# Shaping a minibinder against an Hpt domain

A phenylalanine projects from a helix of our target, an Hpt domain-containing protein from Eubacteriales. Around it lies a hydrophobic patch bordered by charged and polar residues.

Target sequence: MEFKEVIGHINLDENAVLERFSGNRALMERFIRKFPEDKTYMELCAAVDANDAEEILRAAHTLKGVTANLGLQMLYADCSKMVEDLRADRDQAVQENFARISKEYQSVVGWLSRLG

Starting minibinder, 66 residues: MTREEKKEKIIELLEELMREAGVTGDETEEGAFLFFIAYERKQSDDDEELELIIEFLEEKLKEQRQ

Predicted structure:
Amino acid sequence: MEFKEVIGHINLDENAVLERFSGNRALMERFIRKFPEDKTYMELCAAVDANDAEEILRAAHTLKGVTANLGLQMLYADCSKMVEDLRADRDQAVQENFARISKEYQSVVGWLSRLG
Amino acid sequence: MTREEKKEKIIELLEELMREAGVTGDETEEGAFLFFIAYERKQSDDDEELELIIEFLEEKLKEQRQ
Repeated sequence: MEFKEVIGHINLDENAVLERFSGNRALMERFIRKFPEDKTYMELCAAVDANDAEEILRAAHTLKGVTANLGLQMLYADCSKMVEDLRADRDQAVQENFARISKEYQSVVGWLSRLG
Repeated sequence: MTREEKKEKIIELLEELMREAGVTGDETEEGAFLFFIAYERKQSDDDEELELIIEFLEEKLKEQRQ
């Protein structure tokens, strides 16, 4: 699958991300292609499994930053909600927030895996 | 350049960019992005990626000096 076709499925704002990369399309595409290799999602998974609220917040906040940098808007919104709820001491929302993050993460990674 | 020389160049460019901007680390959105692109990748085995990062940082530095 071509790069442009794949990112259309994940609602990536290509123009905004390219501007952030100073027009360096080759670098932008490399970083987007490598998103599945970023360790932060797995760190979040481990933190949720451990029920470690401090580590969940750290990993979710880091993943929020990574997704913002790469224009992954839906995953960014899901991470933002997790961070907001944890900062408001709504720890009971963690499982629901993580389910949304996990679903969107798997969708993004699934689409990115189709890059030729 | 060797891969190690490219990594050293990246750090030099990042430090110069931050010095000229008068900001350190990831305290700003721009600083956080530069760290994400450059500092987070300082151990990359991908020579082409390192070359592209150098090009990006050199372009950023040129933009700041206008």

That phenylalanine is the target's Phe31, and the binder approaches it with helices 2 and 3. Structures and outcomes here are computed, so a model, not an experiment, settles every comparison. Each mutant carries one or more swaps in the binder and is compared with the baseline, the best design so far.

## 1. Positions 32, 35 and 59

By the model's reckoning, swapping alanine 32 to serine, phenylalanine 35 to tyrosine and glutamate 59 to glutamine gives a stronger binder, which becomes the baseline. Ser32 now grazes the target's Asn69, position 35 still has no lasting partner, and position 59 still brushes the target's Ser22. These faint contacts single out no swap as the cause.

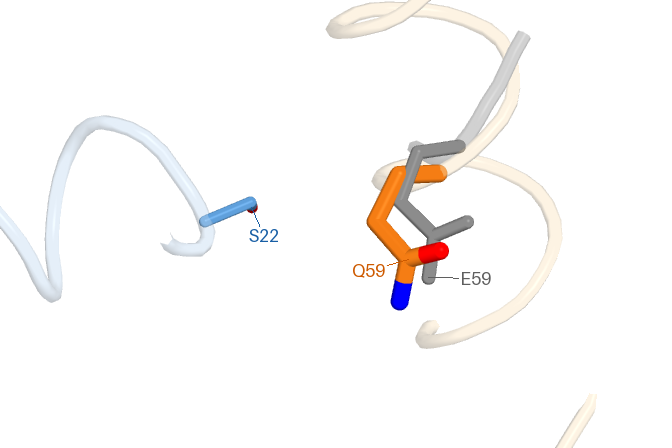
Glutamate 59 to glutamine beside target Ser22, with the old side chain gray, the new one orange and the target residue blue. These views use one predicted model apiece and draw its polar contacts as dashes; some don't hold up in repeat predictions, and the text doesn't count them.

## 2. Position 46

Swapping aspartate 46 to asparagine loosens the predicted hold, so the baseline stays. Asp46, in a binder loop, forms a salt bridge with the target's Arg30, which asparagine only skims. Since these side chains are similar in size, the missing charge is the likely cause.

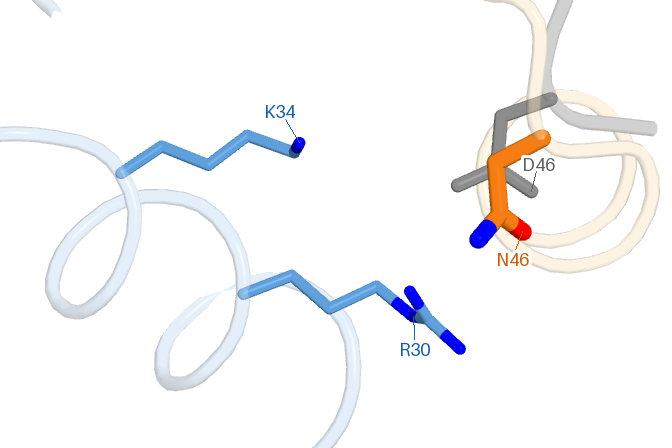
Aspartate 46 to asparagine, with target Arg30 and Lys34.

## 3. Position 52

Leucine 52 to phenylalanine is predicted to be very detrimental to binding and is dropped. Leu52, on helix 3, rests against the target's Ala26 and Leu27 and makes a backbone hydrogen bond to Asn24. Phenylalanine keeps only Leu27, and the binder's Glu48 loses its packing against target Arg30. The ring may be too bulky here.

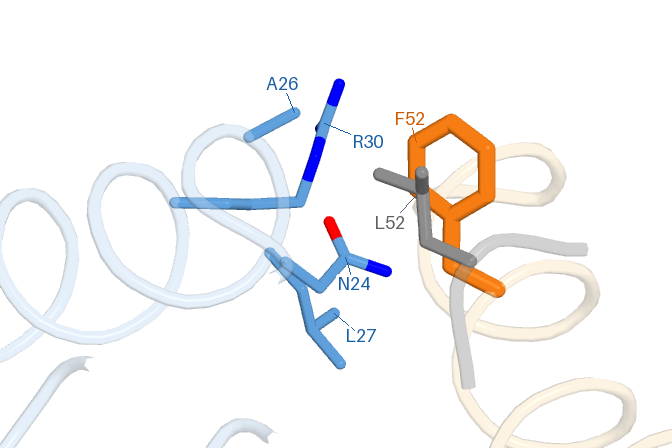
Leucine 52 to phenylalanine, with target Asn24, Ala26, Leu27 and Arg30.

## 4. Position 39

The mutant bearing tyrosine 39 to histidine is predicted to stick far better and becomes the baseline. Tyr39, on helix 2, has no settled partner, whereas histidine hydrogen-bonds to the target's Asp38 and nestles against Thr62 and Val66. The smaller polar ring apparently fits where tyrosine cannot.

Other contacts shift too. The binder's Asp26 and Ser32 gain hydrogen bonds to target His61 and Asn69, respectively. Its Ile37 leaves target Phe21 and Phe31, and its Arg41 also leaves Phe31.

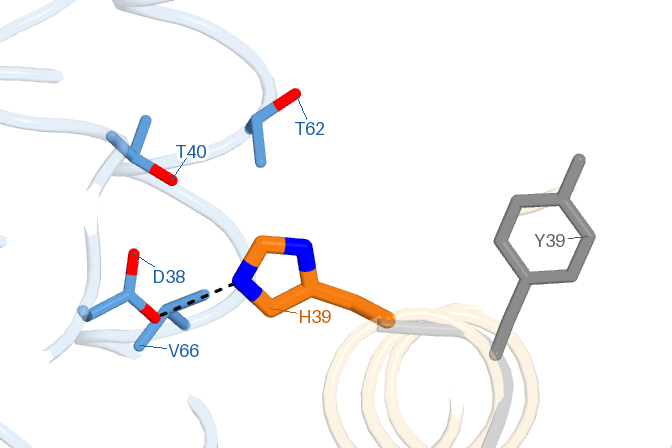
Tyrosine 39 to histidine, with the old binder overlaid on the new pose beside target Asp38, Thr40, Thr62 and Val66.

## 5. Positions 33, 36 and 40

With phenylalanine 33 to aspartate, phenylalanine 36 to valine and glutamate 40 to aspartate, the mutant is expected to bind far less avidly and is discarded. In the baseline, Phe33 lies against the target's Arg20, Phe21 and Asn69, Phe36 covers the hydrophobic patch, and Glu40 touches target Phe31. The model cannot place the mutant reliably. Losing aromatic bulk from helix 2 is a plausible cause, but the swaps are not separated.

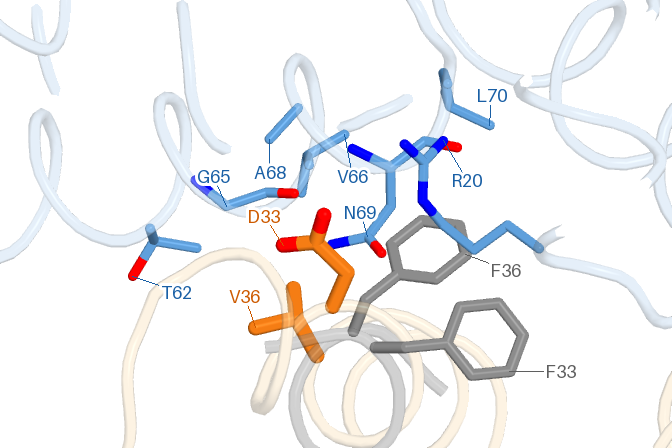
Phenylalanine 36 to valine and phenylalanine 33 to aspartate, overlaid on the earlier pose near target residues including Arg20, Val66, Asn69 and Leu70.

## 6. Position 43

Swapping glutamine 43 to methionine sharply decreases predicted affinity, so glutamine stays. From helix 2, its amide hydrogen-bonds to the backbone of the target's Lys39. Methionine cannot replace that bond and finds no stable contact. The binder's Asp26 and Ser32 also lose their hydrogen bonds while Ile37 regains its earlier packing, suggesting that Gln43 helps hold the arrangement that came with His39.

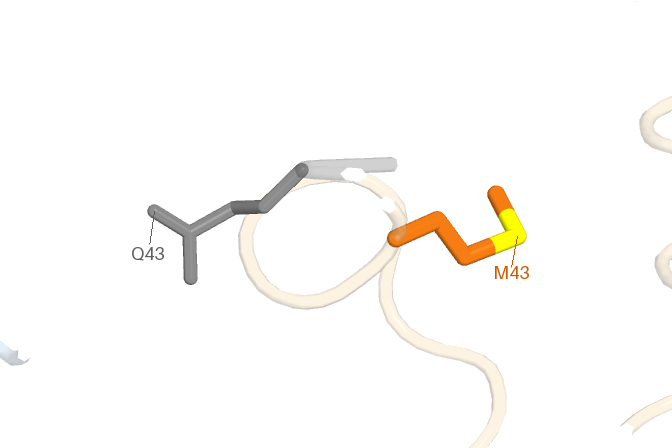
Glutamine 43 to methionine, with the old binder overlaid on the new pose.

## 7. Positions 32, 48 and 56

Serine 32 to tryptophan, glutamate 48 to isoleucine and phenylalanine 56 to leucine make a much weaker binder in the model, and none is kept. Trp32 trades hydrogen bonds with the target's Asn69 for packing against His61, Lys64 and Gly65. Position 48, previously unengaged, grazes target Arg30, while Leu56 keeps target Phe21 and Leu27 but loses Asn24. The new contacts apparently fail to repay the losses, though no single swap can be blamed.

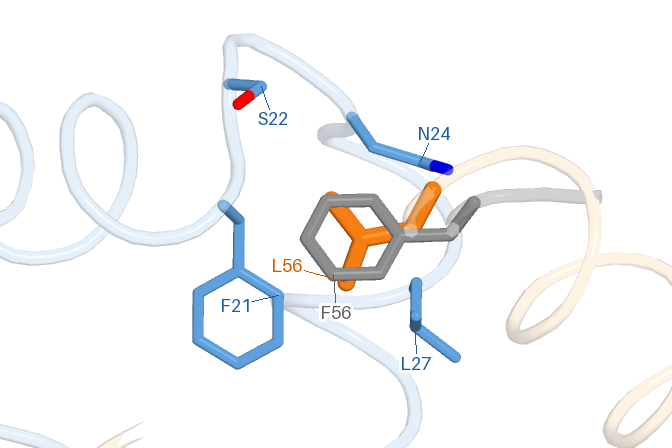
Phenylalanine 56 to leucine, with target Phe21, Ser22, Asn24 and Leu27.

## 8. Positions 32, 39 and 56

The swaps are serine 32 to alanine, histidine 39 to tyrosine and phenylalanine 56 to asparagine. The predicted hold is far looser, and the baseline stands. Ala32 loses the hydrogen bonds to target Asn69, Tyr39 disengages, and Asn56 retains only target Leu27. Undoing the histidine swap probably costs much, given mutant 4, but each swap's share is unknown.

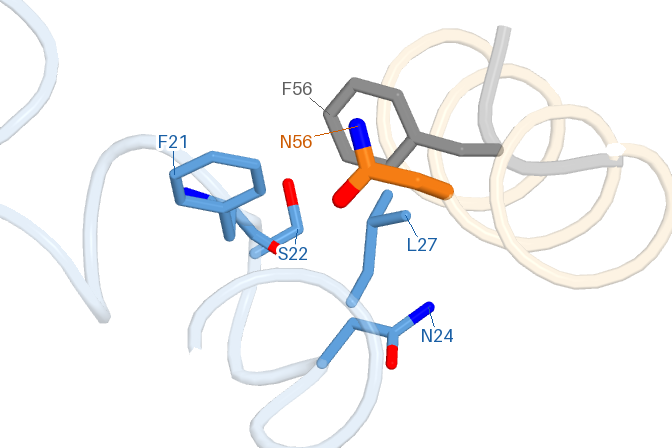
Phenylalanine 56 to asparagine, with target Phe21, Ser22, Asn24 and Leu27.

## 9. Position 40

Glutamate 40 to methionine is predicted to benefit binding and joins the baseline. Glu40, on helix 2, leans on the target's Phe31 but brings a negative charge close to its Asp38. Methionine keeps the Phe31 contact with an uncharged, hydrophobic side chain, probably relieving repulsion. The binder's His39 now also packs against Asp38.

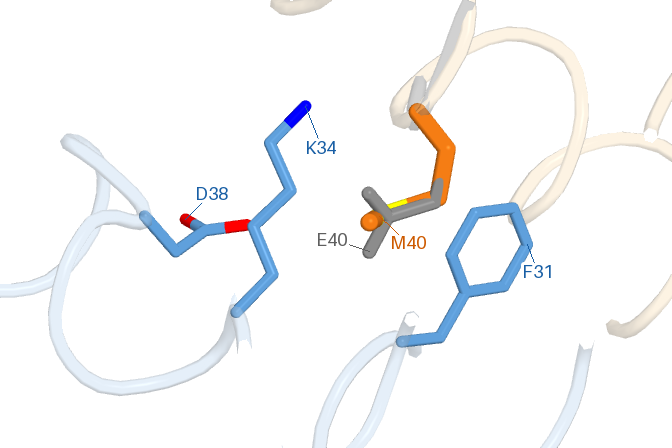
Glutamate 40 to methionine, with target Phe31, Lys34 and Asp38.

## 10. Position 63

The mutant bearing glutamate 63 to arginine is modelled to stick about as well as the baseline and is not adopted. Either residue on helix 3 merely brushes the target's Ser22, which may be why reversing the charge matters so little.

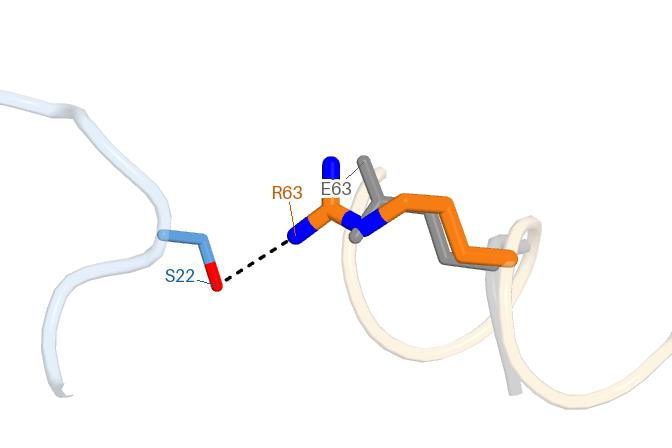
Glutamate 63 to arginine, with target Ser22.

## 11. Position 36

With phenylalanine 36 to isoleucine, the binder is expected to bind far less avidly, so the ring stays. Phe36 spans the target's Phe21, Phe31, Val66, Asn69 and Leu70, whereas isoleucine reaches only Gly65, Val66 and Asn69. The binder's Asp26, Ser32 and His39 lose contacts too. Hydrophobicity alone seems insufficient without the ring's reach and flat shape.

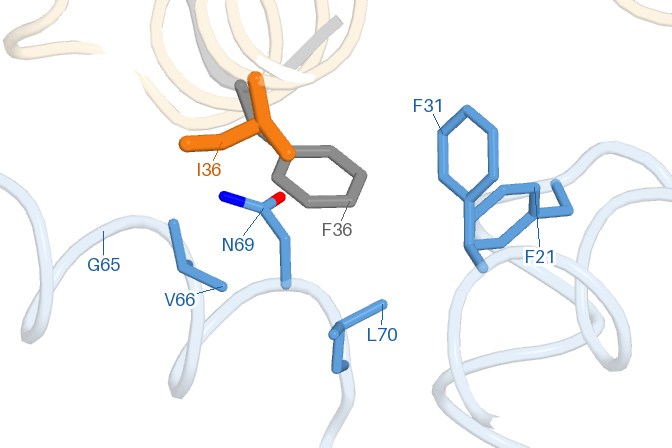
Phenylalanine 36 to isoleucine, with target Phe21, Phe31, Gly65, Val66, Asn69 and Leu70.

## 12. Position 39

Swapping histidine 39 to threonine greatly decreases computed affinity, and histidine is retained. Threonine loses the target's Asp38 and Val66 and scarcely reaches Thr62. With the larger tyrosine also faring poorly, this spot seems to need histidine's particular size and hydrogen-bonding geometry.

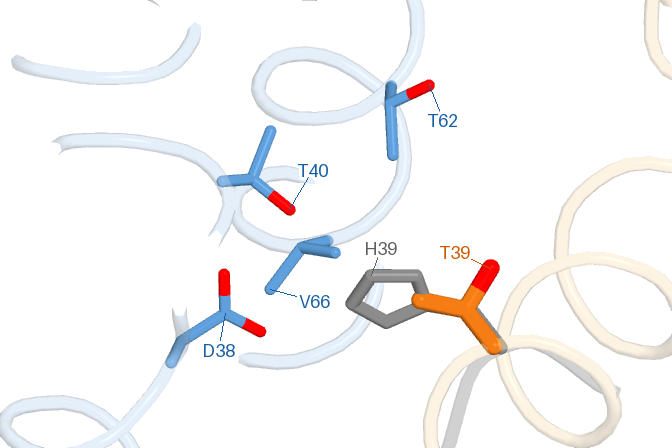
Histidine 39 to threonine, with target Asp38, Thr40, Thr62 and Val66.

## 13. Position 52

By the model's reckoning, leucine 52 to isoleucine gives about as good a binder as the baseline, which stays. Leu52 at this stage rests against the target's Arg30, while isoleucine lightly touches Leu27 and Arg30. Set beside phenylalanine, this suggests that the position tolerates different branching better than added bulk.

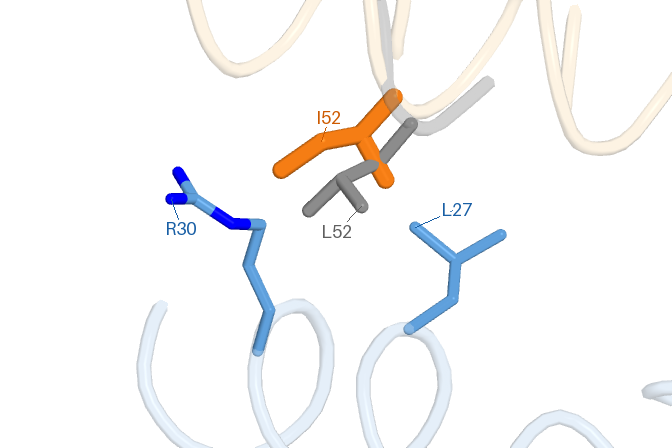
Leucine 52 to isoleucine, with target Leu27 and Arg30.

## 14. Position 33

Changing phenylalanine 33 to tryptophan makes the modelled hold looser, and the swap is dropped. Tryptophan keeps the target's Arg20 and Asn69 but loses Phe21, although the binder's Phe56 picks up target Ser22. The larger ring probably sits less well against Phe21.

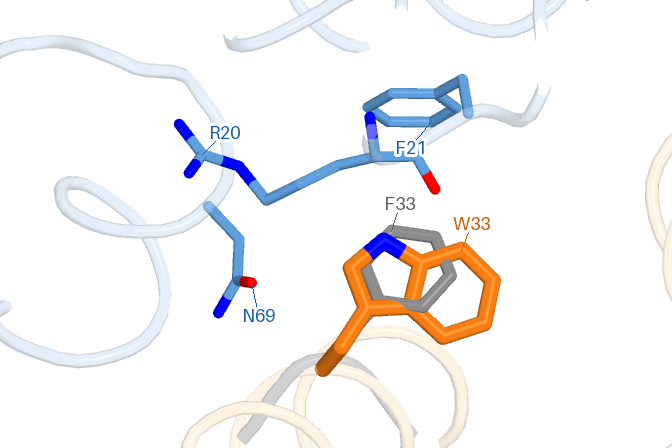
Phenylalanine 33 to tryptophan, with target Arg20, Phe21 and Asn69.

## 15. Position 63

Glutamate 63 to glutamine is predicted to be neutral for binding, and the baseline is unchanged. The marginal contact with the target's Ser22 disappears. As with arginine, the result suggests that this position contributes little.

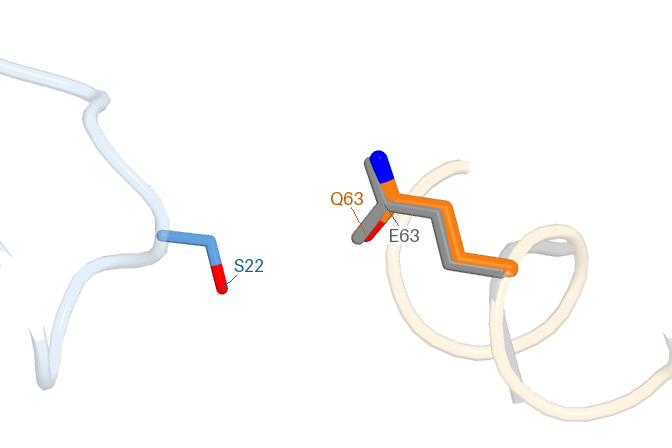
Glutamate 63 to glutamine, with target Ser22.

## 16. Position 36

The mutant bearing phenylalanine 36 to proline is predicted to stick far worse and is discarded. No dependable placement on the target emerges. Proline removes the ring that covers the hydrophobic patch and, lacking a backbone amide hydrogen, may also distort helix 2.

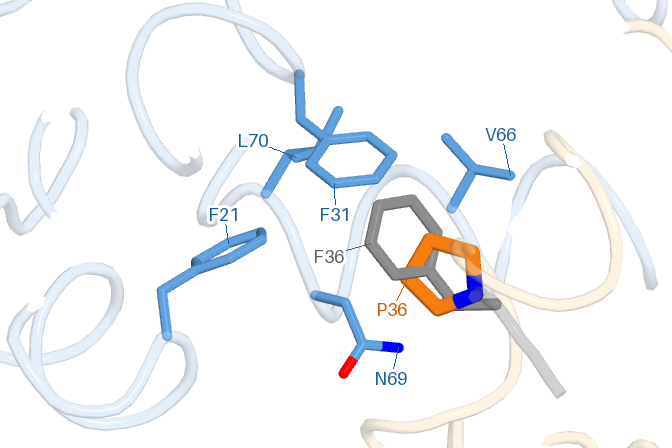
Phenylalanine 36 to proline, with target Phe21, Phe31, Val66, Asn69 and Leu70.

## What this target wants

The best design is mutant 9, which carries Ser32, Tyr35, His39, Met40 and Gln59. It is predicted to bind far better than the start, through a confidently modelled interface.

Final sequence: MTREEKKEKIIELLEELMREAGVTGDETEEGSFLYFIAHMRKQSDDDEELELIIEFLEQKLKEQRQ

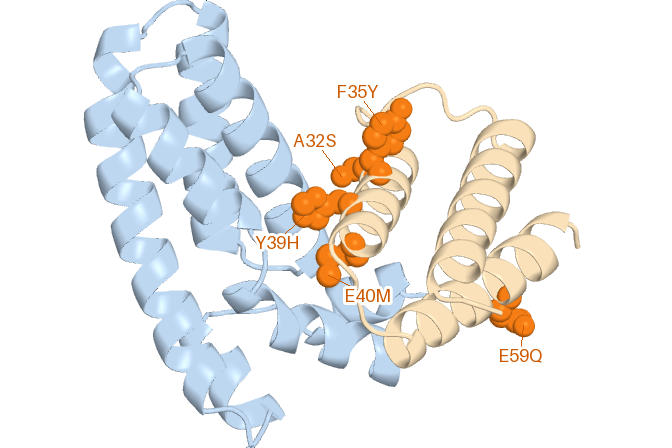
The final complex, with the target pale blue, the binder pale orange and side chains that differ from the start as orange spheres.

The predictions favor an interface built around helix 2. Phenylalanine suits binder position 36, spanning the target's hydrophobic patch, and position 33, beside target Phe21. Around them, the preference is for well-matched polar side chains: histidine at 39 for target Asp38, and glutamine at 43 for the backbone of target Lys39. Position 40 does better with uncharged methionine against target Phe31, and loop position 46 with a negative charge facing target Arg30.

In the model, Ser32 also hydrogen-bonds to target Asn69, Glu49 pairs with target Arg30 and Lys34, and Phe56 lies against target Phe21, though no mutant isolates their contributions. Position 63 tolerates both replacements tried.

The predictions argue against larger rings at 33 and 52, smaller nonaromatic residues at 36, a negative charge at 40, and giving up the polar interactions at 39, 43 and 46.